User: A tyrosine on a loop, flanked by helices, marks this site on an ArsR family transcriptional regulator from Lachnospiraceae. The binder is a nanobody, numbered sequentially.

Target: MSEETLFELTDLFKILGDPTRIKLILLLANREYCVSELADQIGTTHSAISHQLSLLRAKRLLYKRKSGRQIYYTLAKRKIIILIEAGQMILKQKDSESVKH

Starting nanobody: QVQLVESGGGPVEAGGSLRLSCAASGRTSSIDNMAWFRQAPGKEREFLSVLNLPIGIASIADSVKGRFTMSRDPAKITVYLQMNGLKPEDTAVYYCAAQRGGRSRSLRRWGSYGDWGQGTQVTVSS

Structure prediction before any mutation:
Amino acid sequence: MSEETLFELTDLFKILGDPTRIKLILLLANREYCVSELADQIGTTHSAISHQLSLLRAKRLLYKRKSGRQIYYTLAKRKIIILIEAGQMILKQKDSESVKH
Amino acid sequence: QVQLVESGGGPVEAGGSLRLSCAASGRTSSIDNMAWFRQAPGKEREFLSVLNLPIGIASIADSVKGRFTMSRDPAKITVYLQMNGLKPEDTAVYYCAAQRGGRSRSLRRWGSYGDWGQGTQVTVSS
């Protein structure tokens, strides 16, 4: 693994280190949303959601499209869901009694 | 096309708890969001909570945050409202609502929901 790839991978995991960003990724994988609907879904302010969306867009994780007066977001790199699912599987894994010291 | 049935209401003493249920039936596969509202006599319907049914994420109105929690049964199209620390001002008819597919400008407005239950009465005595 190159040094460049190592830093890029680390940066990707830092993006996942926030509960609001994980919720946004899960919602946007399901369908597109505007900022006001995402704010209502998560239960926070329009400005807080806009800030998080700009961070995700800066990492090229979202598509943005304009439709009339509304701006809609969708997930661009859908394989990031695999990382979230793998994390869930790790969290469900119990310490095994079969592992000997 | 979607039928919603609330249950679990009734009289309760101040400080007590109730758990409301809302079962959805009919063409439920198109439901995006389910929500709880309440309406006290002479007042407009008040938003309490919304749950994104496909993802299971819920949010709660600030007025009841810390006392009310919304959840779902992952095996069924049933959502719950757990109400703790009940006060006389929580006395109202509680409604379950569903928003089927598509985009909404606001999930907190009752007009964004096309399907409603008939409501369940919650009465909190002092």

How is binding judged?

Reply: Every structure and outcome here is computed from predicted complexes, not measured. Each variant changes the nanobody and is compared with the parent, the best design so far.

User: Is it correct that Asn33Lys, in CDR1, outperforms the parent?

Reply: Incorrect; it is predicted to underperform badly. Asn33 hydrogen-bonds to target Gln41, whereas lysine leaves no reliable pose. A long, charged side chain may not fit there.

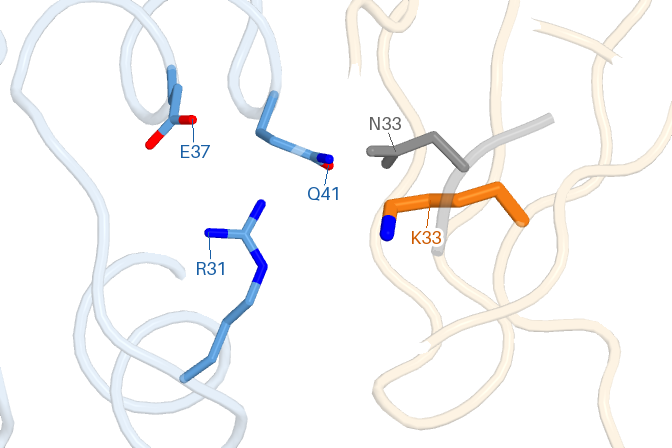
Asn33Lys near target Arg31, Glu37 and Gln41, with the old side chain gray, the new orange and target residues blue. Here and below, any dashes link polar atoms that lie close in one sampled model; the text goes by what most predictions agree on, which may be fewer bonds.

User: Does Ala58Pro with Ser59Ala, in CDR2, bind more tightly?

Reply: No, far less tightly, by prediction. Ala58 grazes target Gln41 and Ser59 hydrogen-bonds to the backbone of target Asp40, but the variant has no dependable placement. Either proline's rigidity or the missing hydroxyl could be responsible.

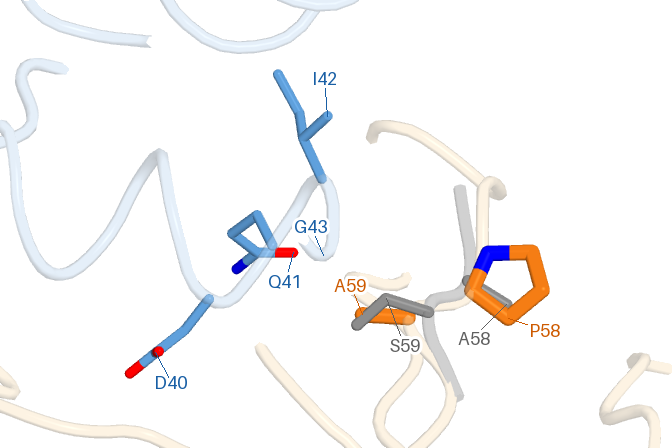
Ala58Pro and Ser59Ala on the parent's pose, near target Asp40 and Gln41.

User: Could Arg103Gly with Arg108Val, in CDR3, give a tighter hold?

Reply: No, the modelled hold is looser. Glycine gives up Arg103's salt bridge with target Glu32, while valine still rests against target Asp40. Removing two positive charges may suit this acidic patch poorly.

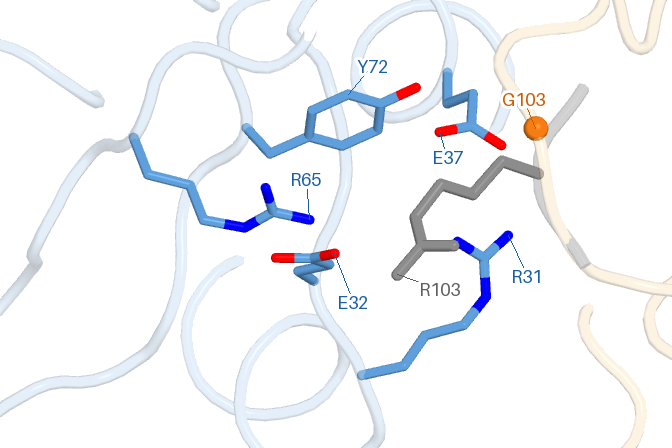
Arg103Gly near target Glu32, Glu37 and Arg65.

User: True or false: Asn52Asp in CDR2 with Arg105Ala in CDR3 would outperform the parent.

Reply: False, it is expected to underperform. Aspartate keeps Asn52's contacts with target Leu27, Tyr33 and Gln41, and position 105 still only brushes target Ser36. Other contacts come and go, with Asn33 losing its bond to target Gln41, so the cause is unclear.

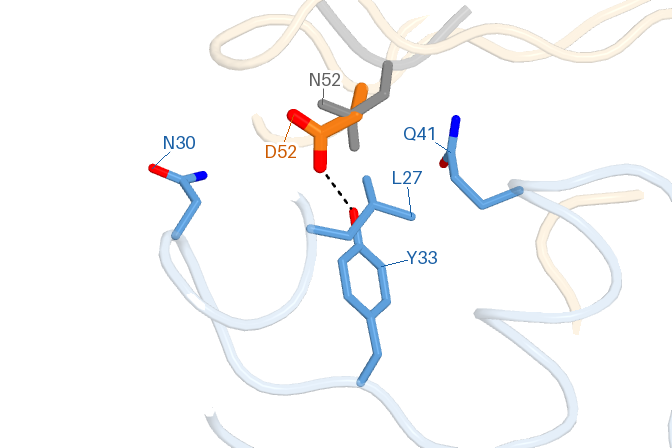
Asn52Asp near target Leu27, Tyr33 and Gln41.

User: Is it correct that Gly102Ser with Leu107Arg, in CDR3, beats the parent?

Reply: Incorrect; predicted binding is weaker. Leu107 lies against target Glu37, Asp40 and Gln41, and its backbone bonds to that aspartate. In the variant's different pose, arginine merely grazes target Gln41, and position 102 stays peripheral. Losing that anchor plausibly hurts.

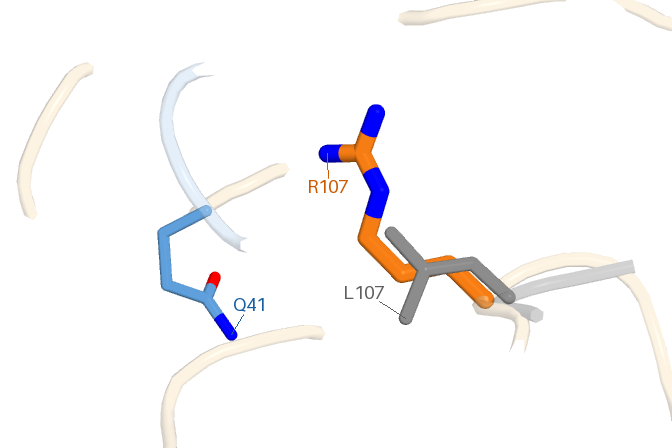
Leu107Arg near target Gln41, with the old binder laid onto the new pose.

User: Does Arg103Tyr with Leu107Thr bind more tightly?

Reply: No, much less tightly in the model. No trustworthy pose remains to replace Arg103's salt bridge with target Glu32 or Leu107's grip around target Asp40. Neither change can be singled out.

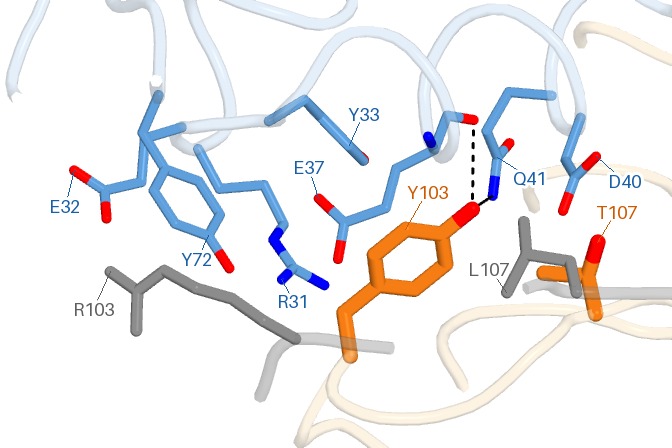
Arg103Tyr and Leu107Thr near target Glu32, Glu37 and Asp40.

User: Could Arg103Lys with Ser104Gly tighten the hold?

Reply: Yes, the predicted hold is tighter, and this becomes the parent. Lysine drops the salt bridge with target Glu32 but also escapes the like charge of target Arg65. Position 104 touches the target only lightly before and after, while Gly102's backbone gains a bond to target Glu37. Glycine may let the loop settle closer.

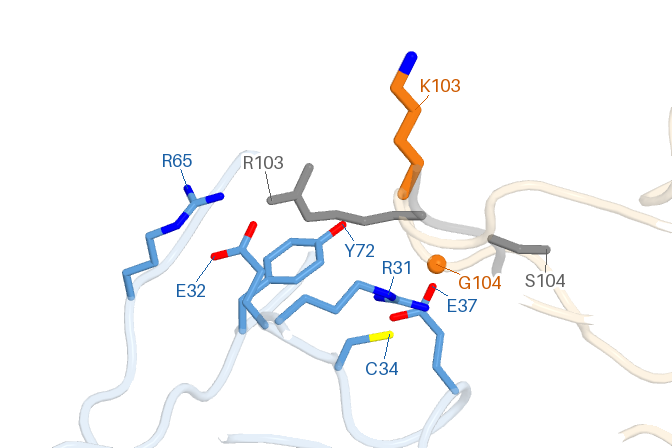
Arg103Lys and Ser104Gly near target Glu32, Glu37 and Arg65.

User: True or false: Asp32Glu in CDR1 with Asn52Phe would outperform this parent.

Reply: False, it is predicted to fall far short. In the parent, Asp32 pairs with target Arg31 and Asn52 bonds to target Tyr33. The variant finds no convincing pose, and either change might be why.

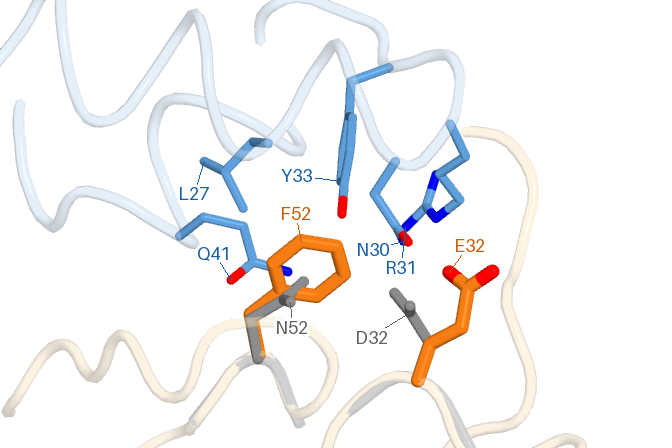
Asp32Glu and Asn52Phe on the parent's pose, near target Arg31 and Tyr33.

User: Is it correct that Asn52Phe alone beats the parent?

Reply: Incorrect; computed binding is far weaker, again without a reliable pose. Asn52 nestles against target Leu27 and Gln41 while bonding to target Tyr33. Phenylalanine cannot make that bond and is probably too bulky.

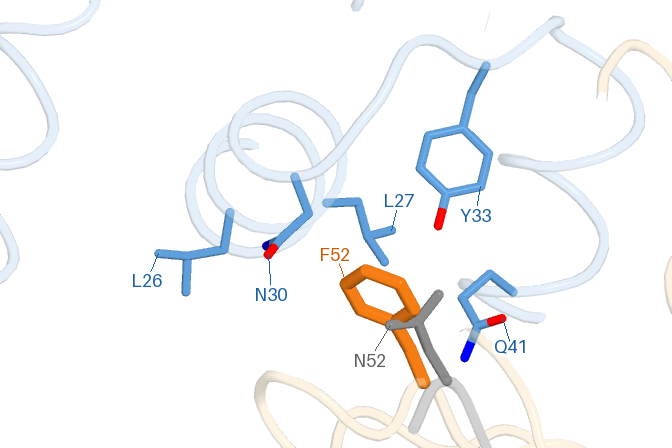
Asn52Phe near target Leu27, Tyr33 and Gln41.

User: Does Ser106Gly, in CDR3, bind more tightly?

Reply: No, less tightly, by prediction. Both residues just skim target Asp40, but Gly102 loses its backbone bond to target Glu37. Extra flexibility here may unsettle the loop.

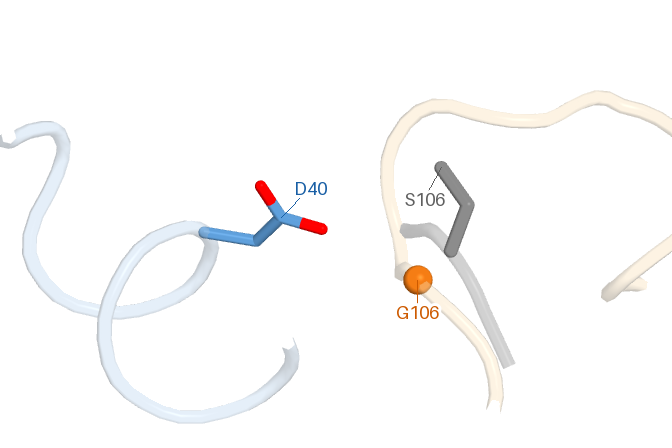
Ser106Gly near target Asp40.

User: Could Asp32Glu alone give a tighter hold?

Reply: Yes, a tighter modelled hold, so it is carried forward. The salt bridge with target Arg31 persists, while Ile55 loses contact with target Asn30. The contacts don't explain the gain, though glutamate's longer reach may ease the pairing.

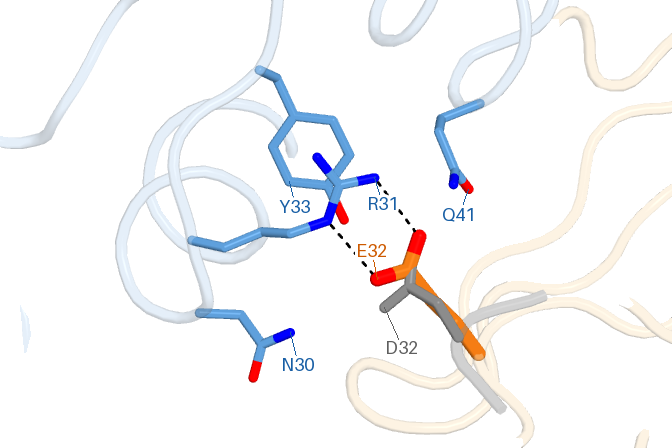
Asp32Glu near target Arg31 and Tyr33.

User: True or false: Ile57Leu in CDR2 with Leu107Ser would outperform the parent.

Reply: True, it is expected to, and it becomes the parent. Leu57 keeps isoleucine's packing against target Lys23 and Leu27. Ser107 sheds leucine's packing but retains the backbone bond to target Asp40. Ser106 and Arg108 now also bond to that aspartate, and binder Glu32 to target Tyr33. This richer network may explain the gain, though the two changes remain unseparated.

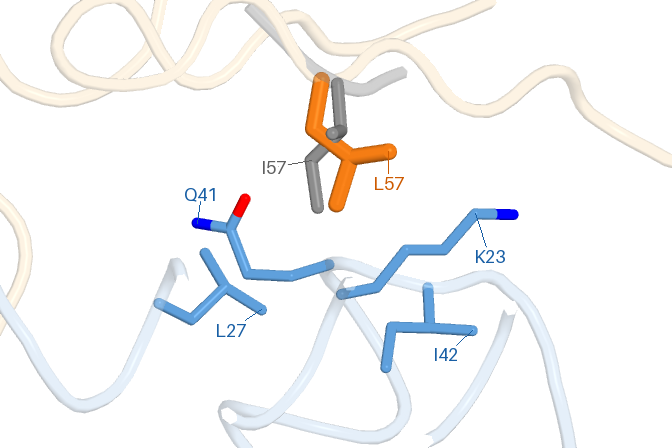
Ile57Leu near target Lys23 and Leu27.

User: Is it correct that Glu32Asp with Arg108Glu improves on that?

Reply: Incorrect; predicted binding drops sharply. Asp32 still engages target Arg31 and Tyr33, but Glu108 loses arginine's hold on target Asp40, plausibly through charge repulsion. The pose shifts, and Asn52 loses its contacts.

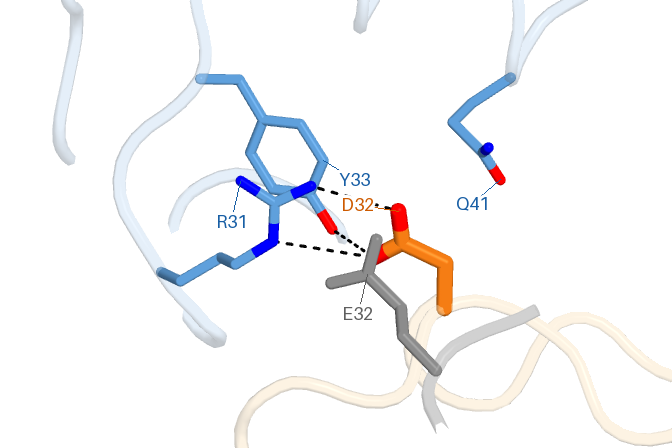
Glu32Asp near target Arg31, Tyr33 and Gln41.

User: Does Ser106Arg with Arg108Asn bind more tightly?

Reply: No, far less tightly in the model. Both original residues bond to target Asp40, and neither replacement keeps a steady contact. The pose shifts, breaking bonds from Asn52 to target Tyr33 and from Gly104's backbone to target Glu37. An arginine elsewhere in the loop seems no substitute.

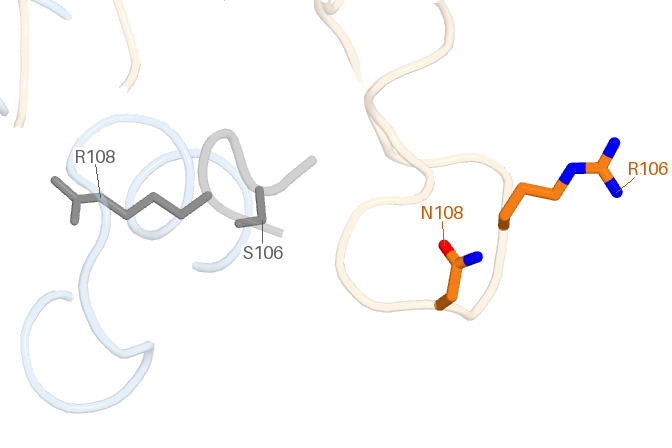
Ser106Arg and Arg108Asn, with the old binder laid onto the new pose.

User: Could Glu32Asp with Leu57Ile tighten the hold?

Reply: No, the computed hold is much looser. Position 57 packs against the same target residues, and Asp32 keeps the salt bridge but loses the bond to target Tyr33. Ser107's bond to target Asp40 also disappears. Small differences in shape apparently affect distant contacts.

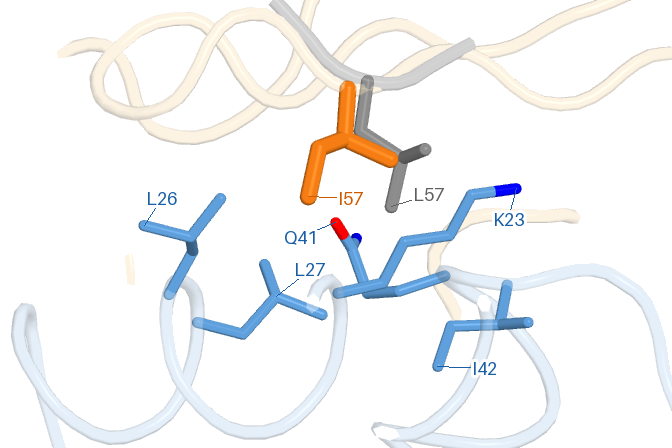
Leu57Ile near target Lys23, Leu26 and Leu27.

User: True or false: Arg108Tyr would outperform the parent.

Reply: False, it is predicted to underperform. Tyrosine keeps both the packing against target Asp40 and the bond to its backbone. The missing positive charge beside that acid is a likely reason.

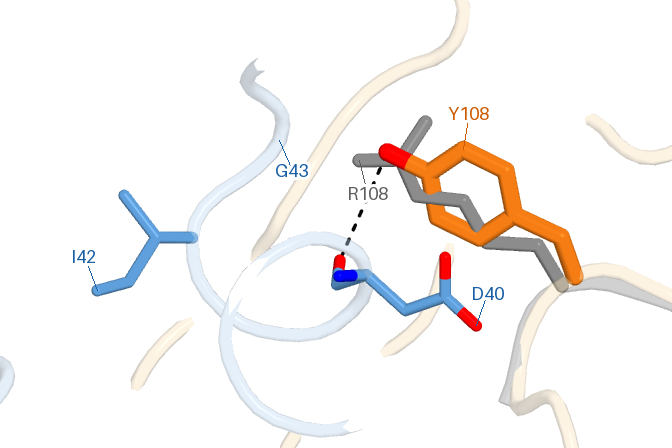
Arg108Tyr near target Asp40, Ile42 and Gly43.

User: Is it correct that Gly104Ser beats the parent?

Reply: Incorrect; modelled binding weakens. Serine leans on target Tyr72 in place of glycine's backbone bond to target Glu37, and binder Glu32 loses its bond to target Tyr33. Even a small side chain seems to hinder the loop's approach.

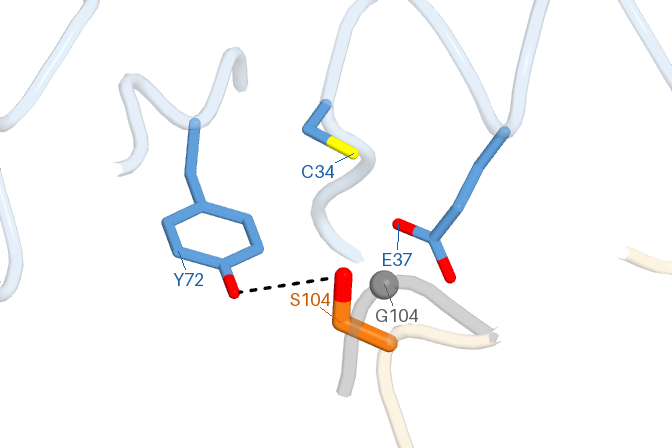
Gly104Ser near target Cys34, Glu37 and Tyr72.

User: Does Leu57Tyr with Ser107Asn bind more tightly?

Reply: No, less tightly, by prediction. Tyrosine keeps contact with target Lys23 but loses target Leu27, and Asn107 touches target Asp40 without the backbone bond. Either larger side chain may fit less well.

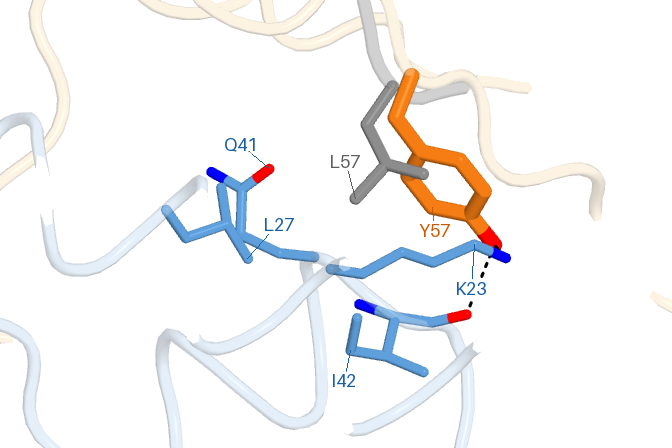
Leu57Tyr near target Lys23 and Leu27.

User: Which design is best overall?

Reply: The one carrying Asp32Glu, Ile57Leu, Arg103Lys, Ser104Gly and Leu107Ser. It has a confidently modelled interface and is predicted to bind far better than the start.

Final nanobody: QVQLVESGGGPVEAGGSLRLSCAASGRTSSIENMAWFRQAPGKEREFLSVLNLPIGLASIADSVKGRFTMSRDPAKITVYLQMNGLKPEDTAVYYCAAQRGGKGRSSRRWGSYGDWGQGTQVTVSS

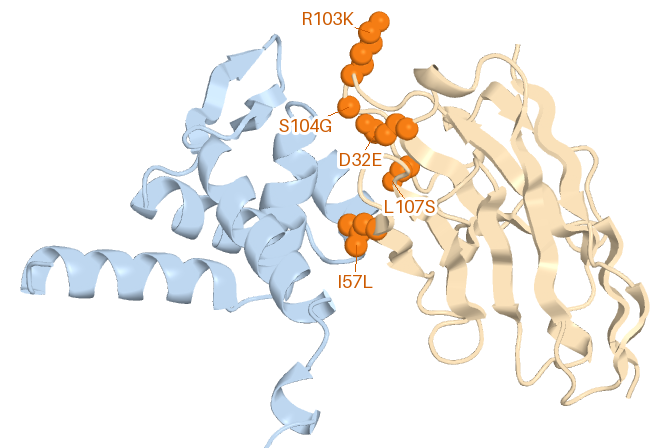
The final complex, with the target pale blue, the binder pale orange and changed side chains as orange spheres.

User: What does this target want from a binder?

Reply: The predictions favor a polar network beside a small hydrophobic patch. Around target Asp40, they favor serines at binder positions 106 and 107 and a positive arginine at 108, with glycine at 104 letting the backbone reach target Glu37.

Binder Glu32 supplies a long acidic side chain for target Arg31 and Tyr33. Compact, neutral Asn33 and Asn52 bond to target Gln41, and Ser59 to its backbone. Aliphatic Ile55 and Leu57 cover target Leu27 and its neighbors.

The predictions argue against lysine at 33, an aromatic ring at 52, glycine at 106, serine at 104 and losing the positive charge at 108. Preferences at 57, 59, 103 and 107 are less certain, because those positions only change in pairs.